The starting design was a 66-residue helical minibinder, modelled against eukaryotic translation initiation factor 5A from a diatom (Bacillariophyta).

Target: MSDSEDYHIESTDAGASATIPMEAGQIKKGGYMMIKGKPCKVLSISVSKTGKHGHAKCNFTAVDIFTGKKLEDMIPSSHGTTVPIVNKSDWEIIDIEGDALTLMDEGGNQKTDLNLPTVPETMAEEIREAWSGGENQITVSVQSAVGIEQIISYKKES

Starting binder: MTIEELAEEFIELLENAEEDDNTWYSILAAIRKENDLDGDEYWELFEAIDRVFDRMEEESEEEENQ

Predicted structure:
């Protein structure tokens, strides 16, 4: 029997990991990486070599994707590090009770575990004002990684 | 300025900024205020910023092909 088809068992458990391993030298500007336990977007990479054998070190400057804080890390290029799995999805607001949101995606799935955003500080008020008229369809973009979720932007449909 | 030009400005400002607890959102707030962006334009700005990051990643790959 020719078994040229690999054992590609498409396990339902394959998505349990919040991060994937990667060598520091494989991380790219514009991509993601974990720095000091925070999921970050990479802004710049500076590579330096020391010694005759060129033991390269990567100096990363990045931004925490939730707080917006710039972070730095220096990792030997052959050293292992991790990359967060980052998802973005769009949800329509269907109810607001106090700070608590009820959201619905295009598939009809509801999400009830998020409050109005606190960052930037003005966004919660903007969403409330847009919602209070009762005539606007409001969509939020939700970013998730490493067990954290955040509304990062909204738009209004009149 | 176009939304795409504003996204490029955002990235340049972010790359040149000193470290701060809220640099990302401070720069966004300034751009939004100076250009009077509404919610739809702010949404479009976020999408354009993602496109700039994608272009940065393409440039990084070219630099590795030395």

The binder's long third helix lay across the target's strands, with Trp43 and Phe53 against them and its acidic end near target Lys28. Its first two helices and their connecting loop met the target around Gly68 to Lys70. All structures and outcomes here are predictions, with no experiment behind them.

## Mutant 1: the outer helices

Leu14Phe/Glu57Met was predicted to bind worse than the start. Binder Leu14 had rested against target Leu43, Val63 and Lys70, and Glu57 against target Lys28. The mutant could not be placed reliably, so crowding by the new ring and loss of a helpful negative charge remained only guesses.

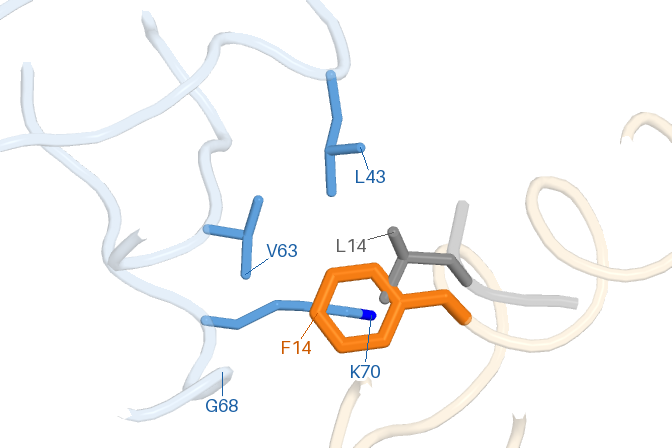
Leu14Phe near target Leu43, Val63 and Lys70, with the old side chain gray, the new one orange and target residues blue. Each close-up shows one of several predicted models, with close polar atoms joined by dashes; the discussion ignores those that don't recur across predictions.

## Mutant 2: helices 1 and 2

Predicted affinity increased with Glu15Ile/Trp24Tyr, which became the parent sequence. Binder Glu15 had only grazed the target, whereas Ile15 made a hydrogen bond to target Lys70 through its backbone. Tyr24 still covered target Val63 and Gly68 with a smaller ring, though without tryptophan's backbone bond to Gly68. Either substitution could have supplied the gain.

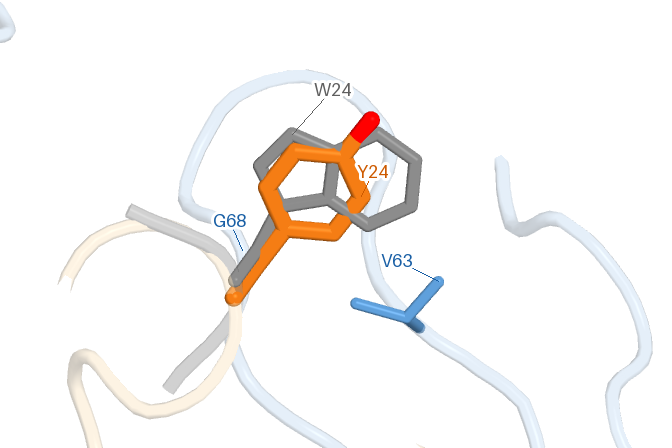
Trp24Tyr beside target Val63 and Gly68.

## Mutant 3: a ring and an acid

Tyr24His/Asp50Gln was computed to be unfavorable. Binder His24 kept tyrosine's contacts and restored the backbone bond to target Gly68. At position 50, however, a salt bridge to target Lys88 became a neutral hydrogen bond. The lost charge pairing, or the smaller and more polar ring, may have been the cost.

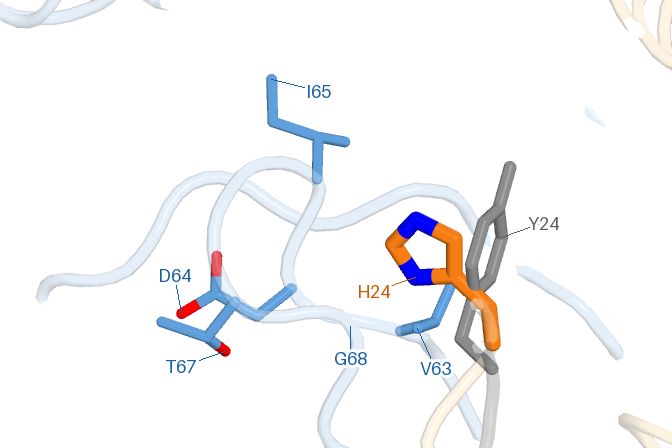
Tyr24His with target Val63, Thr67 and Gly68.

## Mutant 4: positions 14 and 57

Leu14Lys/Glu57Leu gave a large predicted loss and no trustworthy pose. It put a positive charge where binder Leu14 had touched target Leu43 and Lys70, and removed an acid beside target Lys28. Both plausibly suited this lysine-rich surface poorly.

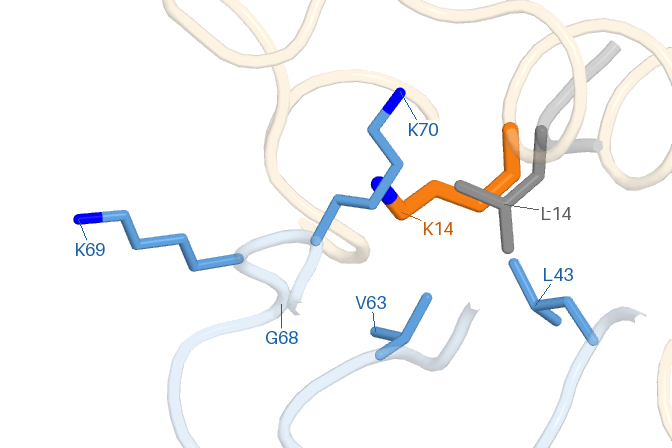
Leu14Lys near target Leu43, Val63 and Lys70.

## Mutant 5: rings and an amide

With Leu14Phe/Asp40Asn/Phe53Tyr, predicted affinity decreased sharply. Binder Phe14 added contact with target Val63, Asn40 kept the hydrogen bond to the backbone of target Lys156, and Tyr53 sat on target Gly30, Lys41 and Leu43 as phenylalanine had. These largely preserved contacts did not explain the drop.

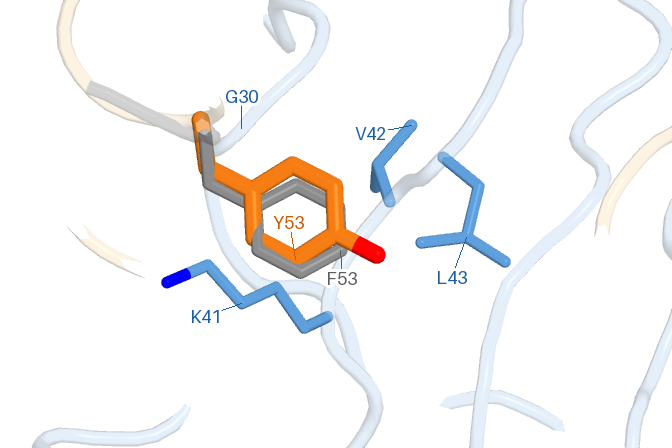
Phe53Tyr against target Gly30, Lys41 and Leu43.

## Mutant 6: the rings alone

Leu14Phe/Phe53Tyr was predicted to bind much worse than the parent sequence, with no dependable pose. The previous loss therefore did not require Asp40Asn. Both remaining substitutions enlarged side chains next to target Leu43, where room may have been limited.

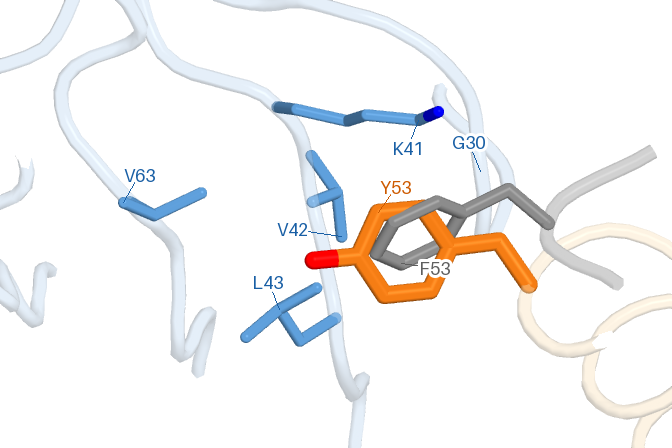
Phe53Tyr near target Gly30, Lys41, Leu43 and Val63.

## Mutant 7: around the first loop

Leu14Gln/Asp21Leu/Tyr25Trp was predicted to weaken binding. Binder Gln14 brought a polar group against target Leu43, and Leu21 gave up aspartate's salt bridge to target Lys69. Trp25 traded contact with target Thr67 and Gly68 for contact with Ile152 and a hydrogen bond to the Phe66 backbone. Their separate effects could not be told apart.

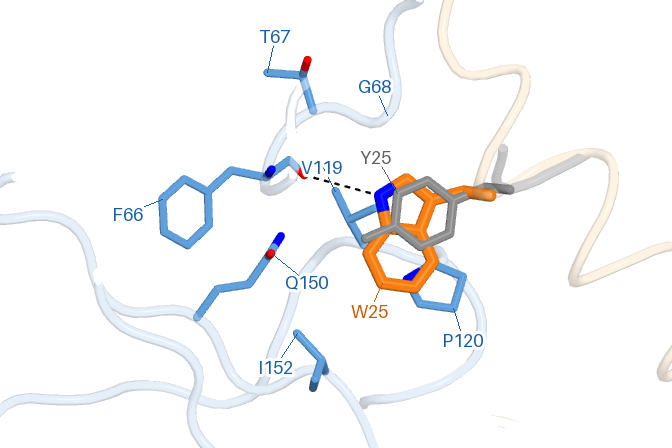
Tyr25Trp among target Phe66, Val119, Pro120 and Ile152.

## Mutant 8: positions 14, 21 and 39

A large predicted loss followed Leu14Phe/Asp21Asn/Gly39Met, and its placement was uncertain. Binder Asn21 lacked the charge that had paired with target Lys69, while Met39 added bulk where glycine had scarcely reached target Tyr154. Every mutant carrying Phe14 had now fared worse, though always alongside other substitutions.

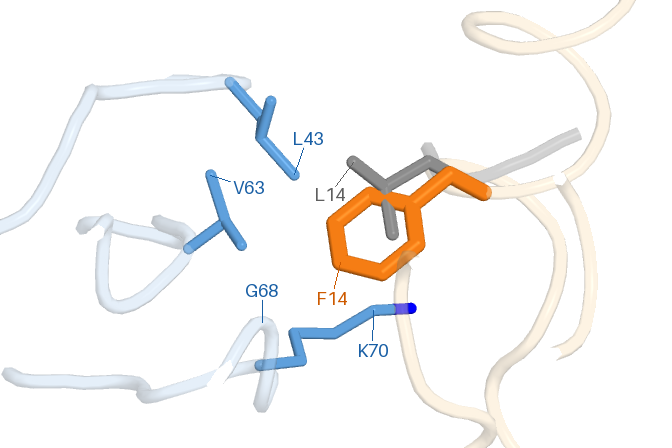
Leu14Phe near target Leu43, Val63, Gly68 and Lys70.

## Mutant 9: helices 2 and 3

Tyr25Trp/Phe46Gln/Glu64Arg produced a large predicted gain and became the new parent sequence. Binder Trp25 again hydrogen-bonded to the backbone of target Phe66 and lay against Val119 and Ile152. Gln46 replaced phenylalanine's packing with a hydrogen bond to the backbone of target Ile152. Arg64 turned to target Gln26, and binder Glu61 took over the salt bridge to target Lys28.

Satisfying exposed backbone groups may have helped, but no substitution was isolated. Since Trp25 had also appeared in mutant 7, its companions evidently mattered.

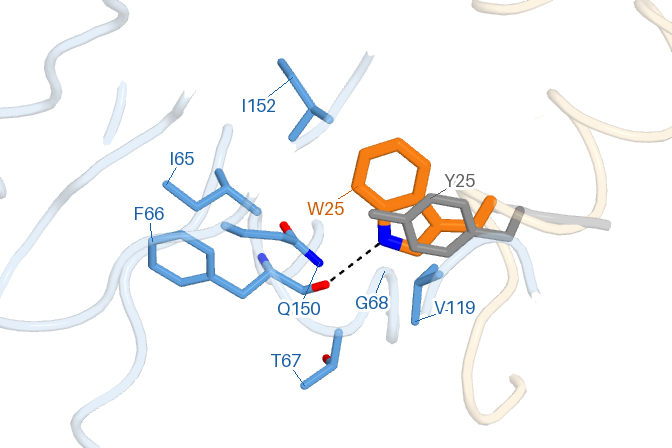
Tyr25Trp with target Phe66, Val119 and Ile152.

## Mutant 10: a pair of arginines

Asp21Leu/Gln46Arg/Asp50Arg was predicted to bind worse, and the pose shifted. Binder Arg46 formed a salt bridge with target Glu126, but positions 25 and 46 lost their hydrogen bonds to the target backbone. Arg50 left target Lys88 for Ser153, and Leu21 made no lasting contact. The new charge pair apparently did not repay what it displaced.

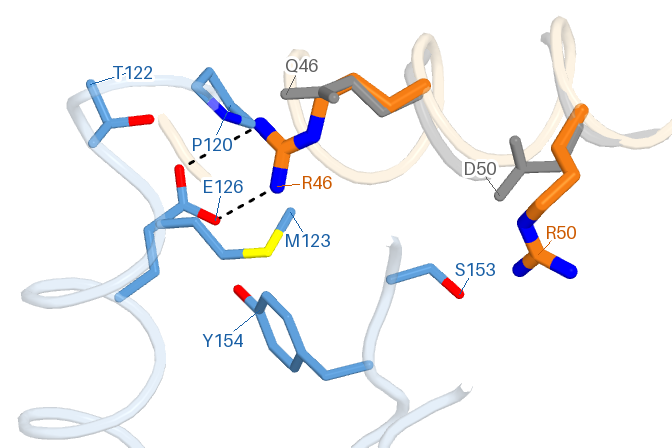
Gln46Arg/Asp50Arg near target Pro120, Glu126 and Ser153, with the old binder superimposed on the new pose.

## Mutant 11: hydrophobic swaps

Ile15Leu/Phe53Met was computed to be strongly unfavorable. Binder Leu15 kept its backbone bond to target Lys70 and reached target Leu43, while Met53 lost touch with Leu43. A flexible chain probably covered the flat patch at target Gly30 less well than a ring.

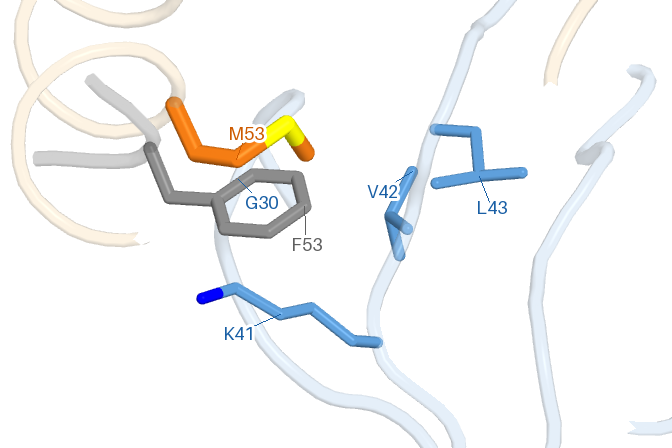
Phe53Met beside target Gly30, Lys41 and Leu43.

## Mutant 12: a loop charge and its companions

Predicted affinity decreased steeply with Ile15Val/Glu19Lys/Phe53Tyr. Binder Lys19 turned a like-charge encounter with target Glu72 into a salt bridge, and Val15 kept the backbone bond to target Lys70. Tyr53, though, no longer reached target Leu43. That may have contributed, but mutant 5 had kept this contact and also suffered.

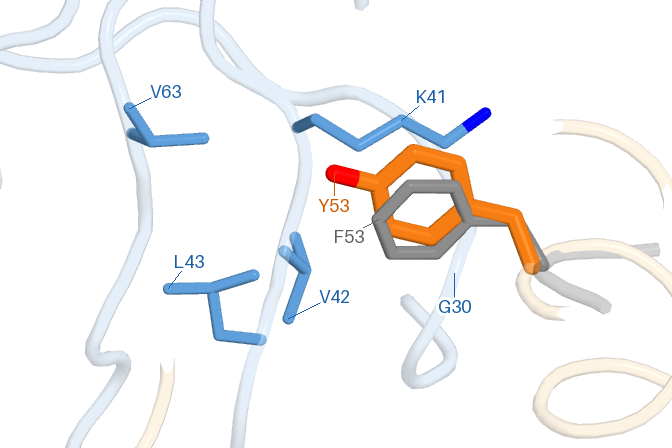
Phe53Tyr with target Gly30, Lys41, Leu43 and Val63.

## Mutant 13: shorter side chains

Glu18Asn/Glu57Asp led to a predicted loss. Binder position 18 only brushed target Lys70 in either form. Asp57 retained its charge, its contact with target Lys28 and its backbone bond to Lys29, but lost target Gly30, suggesting that glutamate's length was useful.

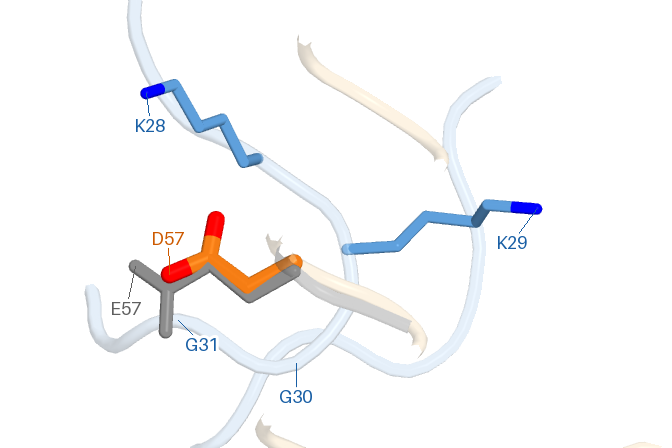
Glu57Asp beside target Lys28, Lys29 and Gly30.

## Mutant 14: positions 15, 25 and 64

Ile15Ala/Trp25Phe/Arg64Glu was predicted to weaken binding. Binder Ala15 preserved the backbone bond to target Lys70. Phe25, lacking tryptophan's ring NH, lost the hydrogen bond to target Phe66 as well as contact with Ile152. Glu64 reclaimed target Lys28 from binder Glu61, so that salt bridge merely moved. The loss was consistent with a role for Trp25, without proving it.

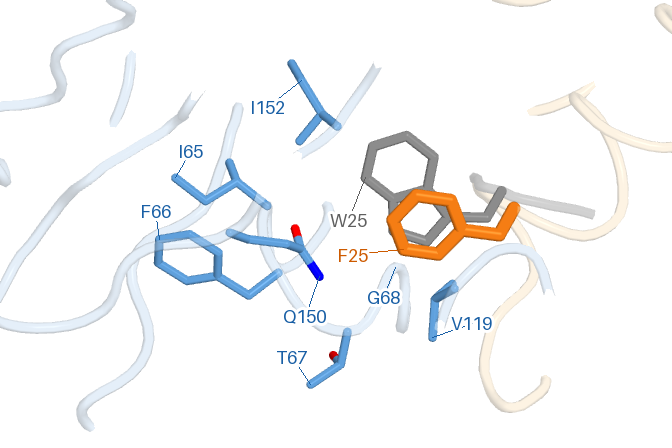
Trp25Phe among target Phe66, Thr67, Gly68 and Val119.

## Mutant 15: the end of helix 3

Glu61Met/Arg64Lys left predicted affinity essentially unchanged, and the parent sequence was retained. Binder Met61 touched target Lys28 without a salt bridge. Lys64 left target Gln26 and hydrogen-bonded to the Gly25 backbone, despite the like charge of nearby Lys28. This end of the helix seemed tolerant, unless opposing effects cancelled.

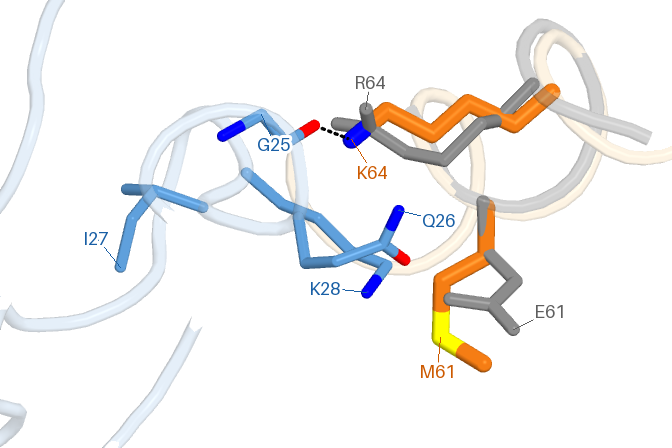
Glu61Met/Arg64Lys near target Gly25, Gln26 and Lys28.

## Mutant 16: trimming helix 3

Phe53Val/Glu61Gly was predicted to bind far worse, and no reliable pose emerged. Valine removed the binder's ring from target Gly30, Lys41 and Leu43, and glycine removed the acid paired with target Lys28. Because that salt bridge had seemed dispensable, suspicion fell on Val53, although glycine can also destabilize a helix.

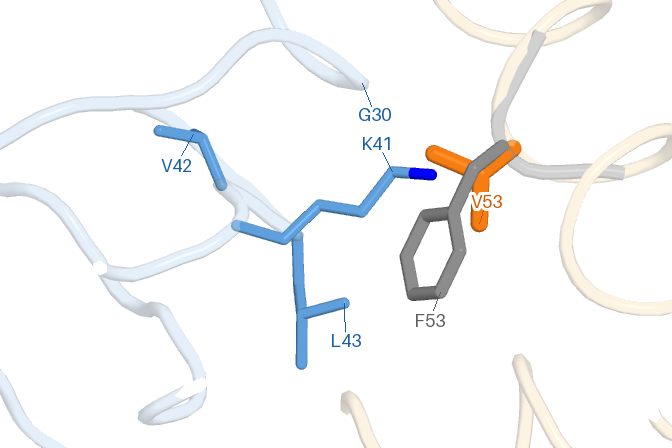
Phe53Val near target Gly30, Lys41 and Leu43.

## What this target wants

The best design was mutant 9, carrying Glu15Ile/Trp24Tyr/Tyr25Trp/Phe46Gln/Glu64Arg. It had a confidently modelled interface and was predicted to bind far better than the start.

Final binder: MTIEELAEEFIELLINAEEDDNTYWSILAAIRKENDLDGDEYWELQEAIDRVFDRMEEESEEERNQ

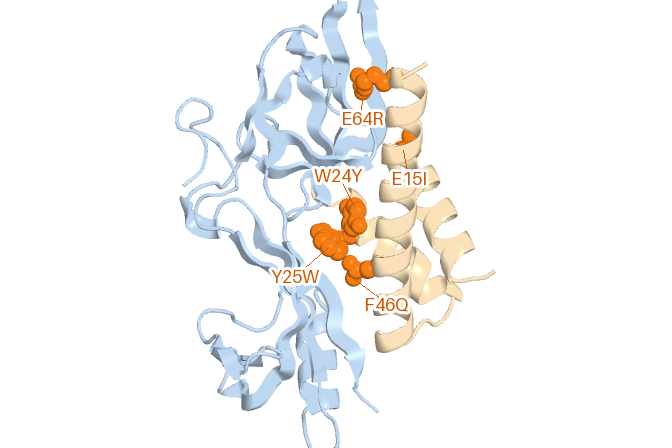
The final complex, with the target pale blue, the binder pale orange and the side chains that differ from the start as orange spheres.

The predictions favored keeping binder Leu14 and Phe53 around target Leu43. Every mutant altering either did worse, and those altering Phe53 did much worse. They also favored Tyr24 over target Val63 and Gly68, with Trp25 and Gln46 offering hydrogen bonds to the target backbone at Phe66 and Ile152. Binder Ile15 bonded through its backbone, leaving its side chain's role unclear.

Acids were favored at binder positions 50 and 57, facing target Lys88 and Lys28, with the longer glutamate at 57. Positions 61 and 64 appeared more forgiving. Binder Trp43, spread across the target's strands, and Arg32, paired with target Glu126, were never varied, so their importance rested on contacts alone.

Because substitutions always came in groups, these preferences are inferences. The predictions argued against bulky or polar replacements for binder Leu14, against even conservative replacements for Phe53, and against gaining a salt bridge at the expense of established contacts.